# Nanobody substitutions against a lytic transglycosylase

The target was endo-type membrane-bound lytic murein transglycosylase A from Klebsiella pneumoniae, an enzyme that cleaves cell wall peptidoglycan.

Target sequence: CSSKHDYTNPPWNPEVPVKRAMQWMPISEKAGAAWGVDPQLITAIIAIESGGNPAVVSKSGAVGLMQLKPSTSGRDVYRRMGWRGEPSVSELKNPERNISMGAAYLSILENGPLAGIKDPQVMRYAVVVSYANGAGALLRTFSSDRQDAIDEINDLDADEFFEHVVKKHPAPQAPRYIWKLQKALDAM

Starting nanobody: EVQLVESGGGLVQPGRSLTLSCAASGFNLIKWQFGWYRQAPGKQRELVAAISVYMTYYADSVKGRFTISRDNAKNSIYLQMNSLRPEDTALYYCAARHFITPETYWGQGTQVTVSS

The predicted pose of the binder on its target:
Amino acid sequence: CSSKHDYTNPPWNPEVPVKRAMQWMPISEKAGAAWGVDPQLITAIIAIESGGNPAVVSKSGAVGLMQLKPSTSGRDVYRRMGWRGEPSVSELKNPERNISMGAAYLSILENGPLAGIKDPQVMRYAVVVSYANGAGALLRTFSSDRQDAIDEINDLDADEFFEHVVKKHPAPQAPRYIWKLQKALDAM
Amino acid sequence: EVQLVESGGGLVQPGRSLTLSCAASGFNLIKWQFGWYRQAPGKQRELVAAISVYMTYYADSVKGRFTISRDNAKNSIYLQMNSLRPEDTALYYCAARHFITPETYWGQGTQVTVSS
């Protein structure tokens, strides 16, 4: 029963978070150009993840504007770039470094596990769910085989993909993230 | 066509400084990671420093002594090497790595020798 899990509760007003996130737009545009990622998506994620505050550290250790974790998403970026180790917390509190690493991580998702999704809006939704909860978790809701999952995703339009995430994704935050993305993009 | 040409190597005394330059013709500097690698005799080539949009990286052995930078107007990447030590002696290579595709380009290398 889809009505039991109201992803719109508690309410979220995008206006202030988006306004704050947009102050970083010159950085988001340059990072987006470098990594082939839409700066509006970067701005929406900043609004959702930190409300535009570069100093935020979550209980689980996510840091800064795009809420990157040093030992997971941060290390994935380092490994892709051929770098040893992982970014420090202080590096991830720097707005320029945080946004650049976040853009890089989005590019890793789009060009790796999510490669082959054809509809740009479906890709956008798949990327944000994967950013929040991992690409593997999303793909397994469709199929245990990655290519079969991509093929199934490509049978869906954006509304159908969103409905699938509402019904099938095990994390209640996944559909809420898409809902917040829609509200953030509308506020731009 | 793309090309990386290193310069600035030489023989220097310990404790002195040296600046390496890499002319990066034919590259869109913003879409590539640029790095300085070094290879001492009998050792594997190692990444020394790297620069991408808004991000830099330094190997632990050079942190605080070496600074990587770029000048987009000159299509050039620099490695400022301060407080040089004999163990910094190596052939230094400029490299460009495309983040998404498997494209990597290498310069010819420039020799740095640190000795009395």

The site was mostly helical, with the target's hydrophobic W35, M81, W83 and M101 lying among charged residues such as K30, R80, E96 and R97. Numbering is sequential along each chain and follows no antibody scheme. All structures and outcomes were computed predictions, and binding was never measured. Each round altered the incumbent, the best design so far.

## The CDR2 and CDR3 surfaces

Round 1 combined Y54->H, F99->A and I100->G. In CDR2, Y54 had rested against target I27, K30, E96 and S100; in CDR3, F99 had touched target W35 and M81, and I100 target N111. The modelled interaction became far weaker. All three positions shed contacts, and binder V53 and Y57 lost hydrogen bonds to target S100 and R84, suggesting that the disturbance spread beyond the substituted residues.

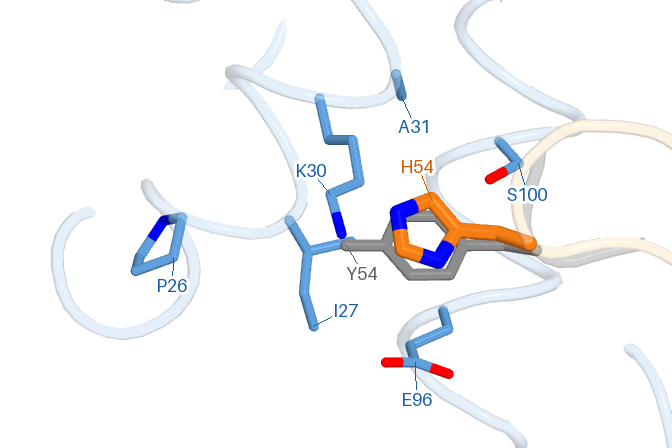
Y54->H near target I27, K30 and E96, with the old side chain gray, the new one orange and target residues blue. Here and below, any dashes link polar atoms that lie close in one sampled model; a bond that most other predictions lack is treated as absent in the text.

Round 2 tried Q33->L, Y54->K and T56->L. Besides the ring at 54, this replaced a CDR1 glutamine hydrogen-bonded to target W83 and the M81 backbone, and a threonine that grazed target W83 and R97. Predicted binding was far worse. The variant could not be placed reliably, so its contacts offered no explanation, although leucine cannot make glutamine's side-chain hydrogen bonds.

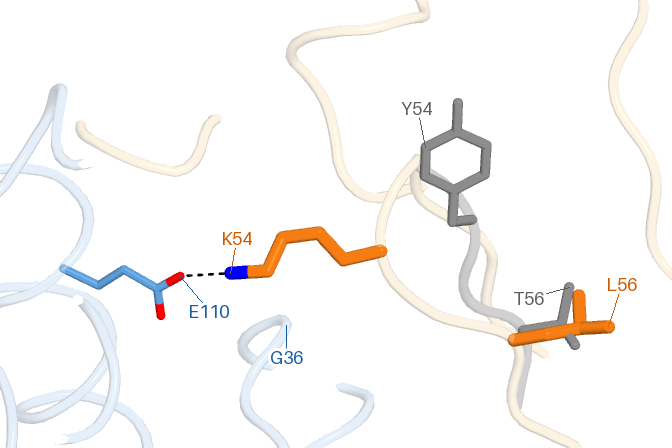
Y54->K and T56->L, with the old binder overlaid on the new pose near target G36 and E110.

Round 3 brought Y54->V, T56->I and I100->Q to positions that had faced target K30, W83 and N111, respectively. The variant was predicted to bind worse. Q100 hydrogen-bonded to target N111, but binder V53 lost contact with target K30 and its backbone bond to S100, which may have outweighed that gain.

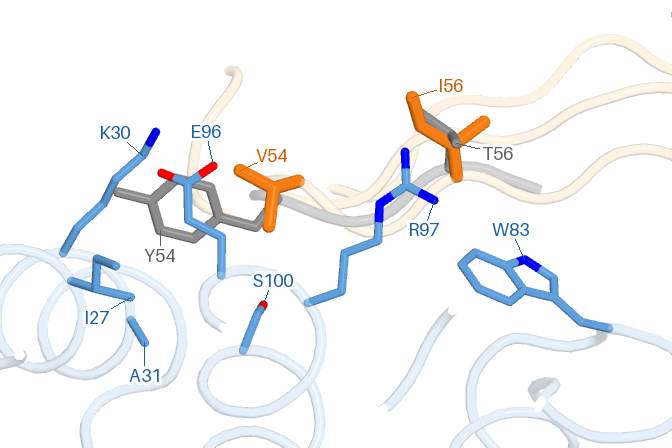
Y54->V and T56->I near target K30, W83, E96 and R97.

Round 4 made I30->A, T56->W and F99->D. I30, in CDR1, had touched target K30, T56 had been marginal, and F99 had met target W35 and M81. The modelled interaction was essentially unchanged, and the starting design remained the incumbent. D99 kept only target W35, while the W56 backbone bonded to target R97, so gains and losses may have balanced.

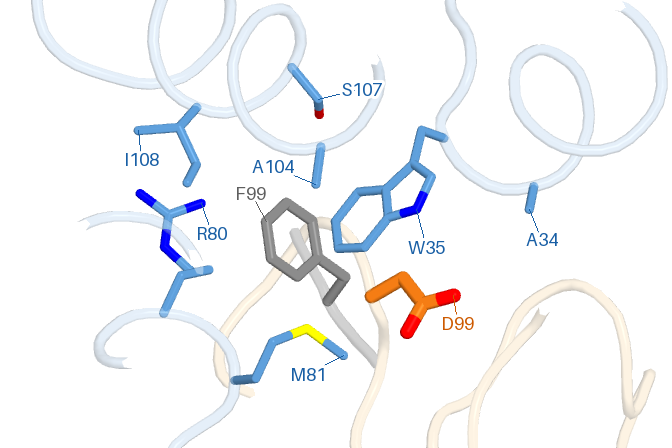
F99->D near target W35, R80 and M81.

## Position 102 and the CDR2 patch

Round 5 tested P102->E alone, replacing a CDR3 proline that had no consistent partner. The modelled interaction grew stronger, and the variant became the incumbent. E102 lay against target R80 and formed a salt bridge with it, while binder R97 gained a hydrogen bond to that residue's backbone. Charge pairing was the likely source of the gain.

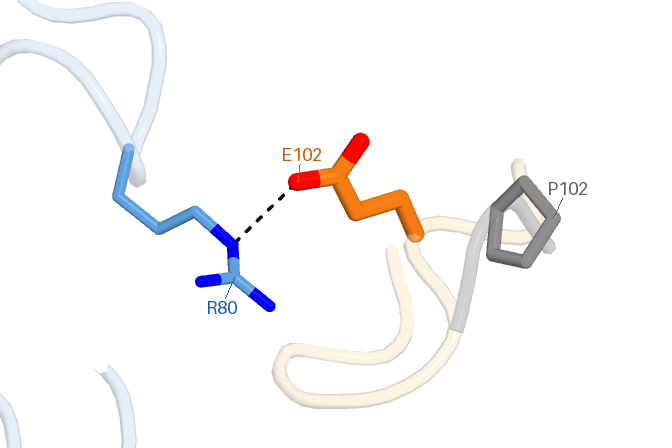
P102->E beside target R80.

Round 6 combined K31->F, Y54->H and E102->Y. K31 had skimmed target A33 and A34, Y54 had reached target I27 and S100, and E102 had held the salt bridge. Predicted binding stayed about level, and the incumbent stood. H54 touched less of the target, Y102 traded the bridge for a hydrogen bond, and F31 met target W35 and bonded backbone to backbone with A34, perhaps compensating.

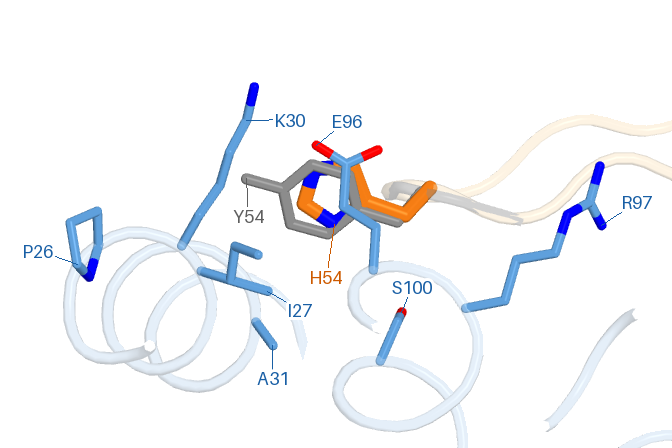
Y54->H among target I27, K30, E96 and S100.

Round 7, Y54->G, removed the ring lying against target I27, K30, E96 and S100. The prediction hardly moved, and tyrosine was retained. Glycine only brushed the surface, while binder L47 and Y57 picked up contacts with target W83 and Y78. Despite its broad footprint, the ring apparently contributed little overall.

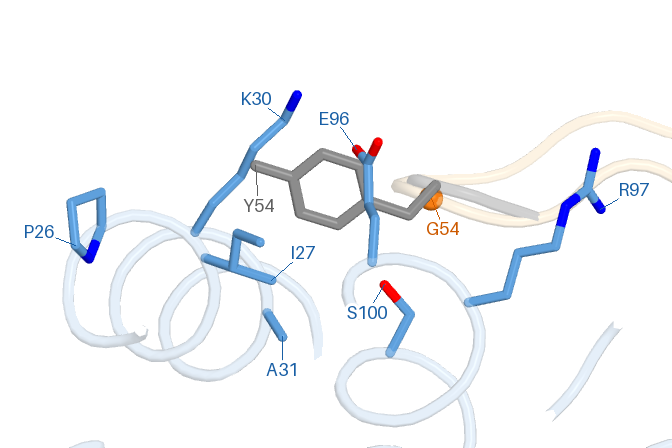
Y54->G near target I27, K30, E96 and S100.

Round 8 changed its neighbours through V53->F, M55->S and Y57->K. V53 had sat against target K30, A34 and W35, M55 against target W83, S100 and M101, and Y57 against target W83 and R84. This variant was predicted to bind far worse. No dependable pose emerged; crowding at 53 and lost hydrophobic cover for target W83 were plausible but inseparable causes.

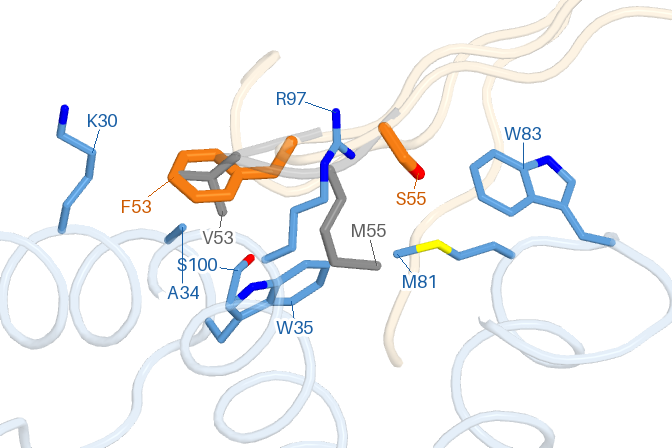
V53->F and M55->S near target A34, W35, W83 and S100.

## Polar contacts around target K30, R80 and M81

Round 9 introduced Q33->E, V53->N and E102->R. Q33 had bonded to target M81 and W83, the V53 backbone to target S100, and E102 to target R80. The modelled interaction weakened sharply. E33 lost the glutamine's hydrogen bonds, N53 set a polar amide against target A34 and W35, and R102 brought positive charge close to target R80. Any of these could have contributed.

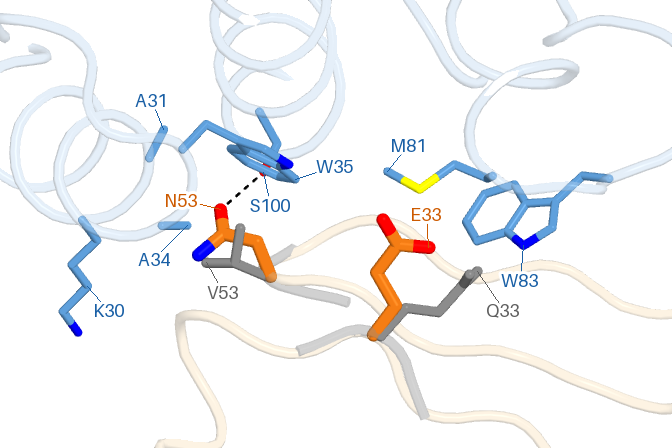
V53->N and Q33->E near target A34, W35, M81 and W83.

Round 10 made I30->E, where isoleucine had touched target K30 and A34. Predicted binding was much the same, so the substitution was set aside. E30 only grazed target A34 and formed no salt bridge, suggesting that the isoleucine's contacts were dispensable.

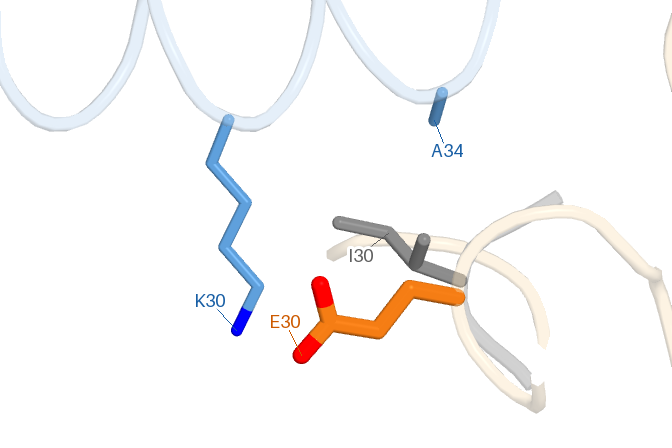
I30->E beside target K30 and A34.

Round 11 applied R97->M to the binder's CDR3, whose arginine had hydrogen-bonded to the target R80 backbone. The modelled interaction held steady, and arginine stayed. Methionine settled against target M81, possibly exchanging a polar contact for a nonpolar one of similar worth.

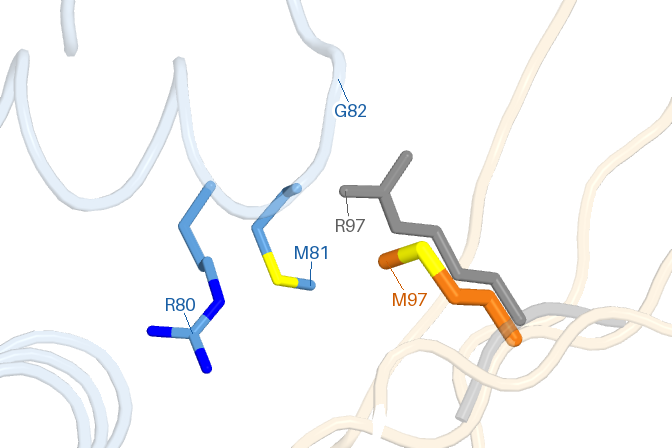
Binder R97->M near target R80, M81 and G82.

## Side chains along the target helices

Round 12 combined Y54->F, F99->L and I100->V. Y54 had lain across target I27, K30, E96 and S100, F99 had touched target W35, R80, M81 and A104, and the I100 backbone had bonded to target R80. The variant was predicted to bind better, and all three substitutions were carried forward. F54 kept the tyrosine's partners, L99 met target A34, W35 and M81 with its backbone bonded to R80, and V100 reached target W35. Smaller aliphatic side chains may have fitted better around that tryptophan, though no substitution was isolated.

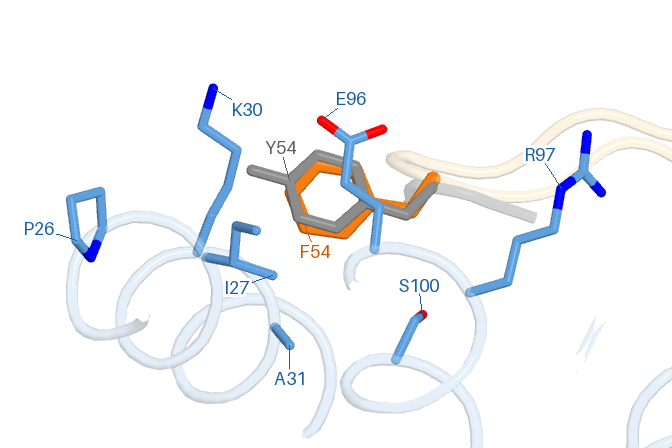
Y54->F among target I27, K30, E96 and S100.

Round 13 made I30->E, S52->A and M55->L. I30 had touched target A34, S52 in CDR2 had skimmed target M81, and M55 had contacted target W83, R97, S100 and M101. A slightly stronger modelled interaction made this the incumbent. A52 and L55 kept their predecessors' partners, while E30 now formed a salt bridge with target K30. The bridge may have helped, but I30->E alone had been neutral in the earlier background.

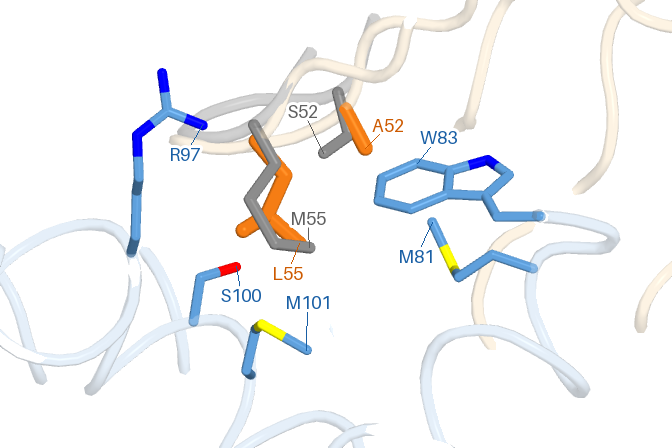
M55->L and S52->A near target M81, W83 and M101.

Round 14 tested F54->G, removing the phenyl ring from target I27, K30, E96 and S100. Predicted binding was about the same, and the incumbent was kept. Glycine made only faint contact, again implying that this position needed no ring.

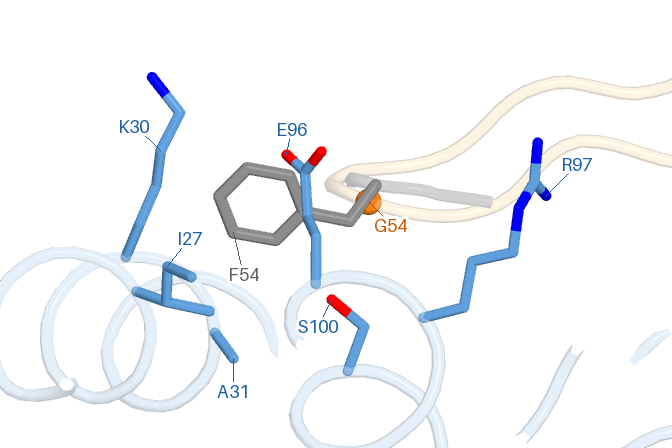
F54->G near target I27, K30, E96 and S100.

## The whole interface

The best design came from round 13 and was predicted to bind far better than the start, with a confidently modelled interface. It carried I30->E, S52->A, Y54->F, M55->L, F99->L, I100->V and P102->E.

Final nanobody: EVQLVESGGGLVQPGRSLTLSCAASGFNLEKWQFGWYRQAPGKQRELVAAIAVFLTYYADSVKGRFTISRDNAKNSIYLQMNSLRPEDTALYYCAARHLVTEETYWGQGTQVTVSS

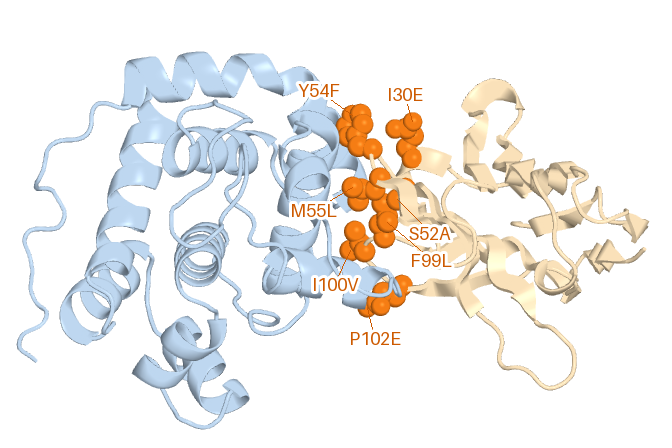
The final complex, with the target pale blue, the binder pale orange and side chains differing from the start as orange spheres.

The predictions favored a hydrophobic centre: binder A50, L55 and Y57 against target W83, compact V53 beside target A34, and aliphatic L99 and V100 against target W35. Around it, they favored a hydrogen-bonding glutamine at binder position 33 and glutamates facing the target's positive charges, clearly at 102 and tentatively at 30. Binder position 54 tolerated glycine, and 97 tolerated methionine.

Combinations that replaced binder Q33, put bulky or polar residues at 53, made 55 and 57 polar, or cut 99 and 100 down to alanine and glycine fared poorly, as did the one placing arginine opposite target R80. Because these substitutions came in groups, the predictions argued against the combinations more firmly than against any single member.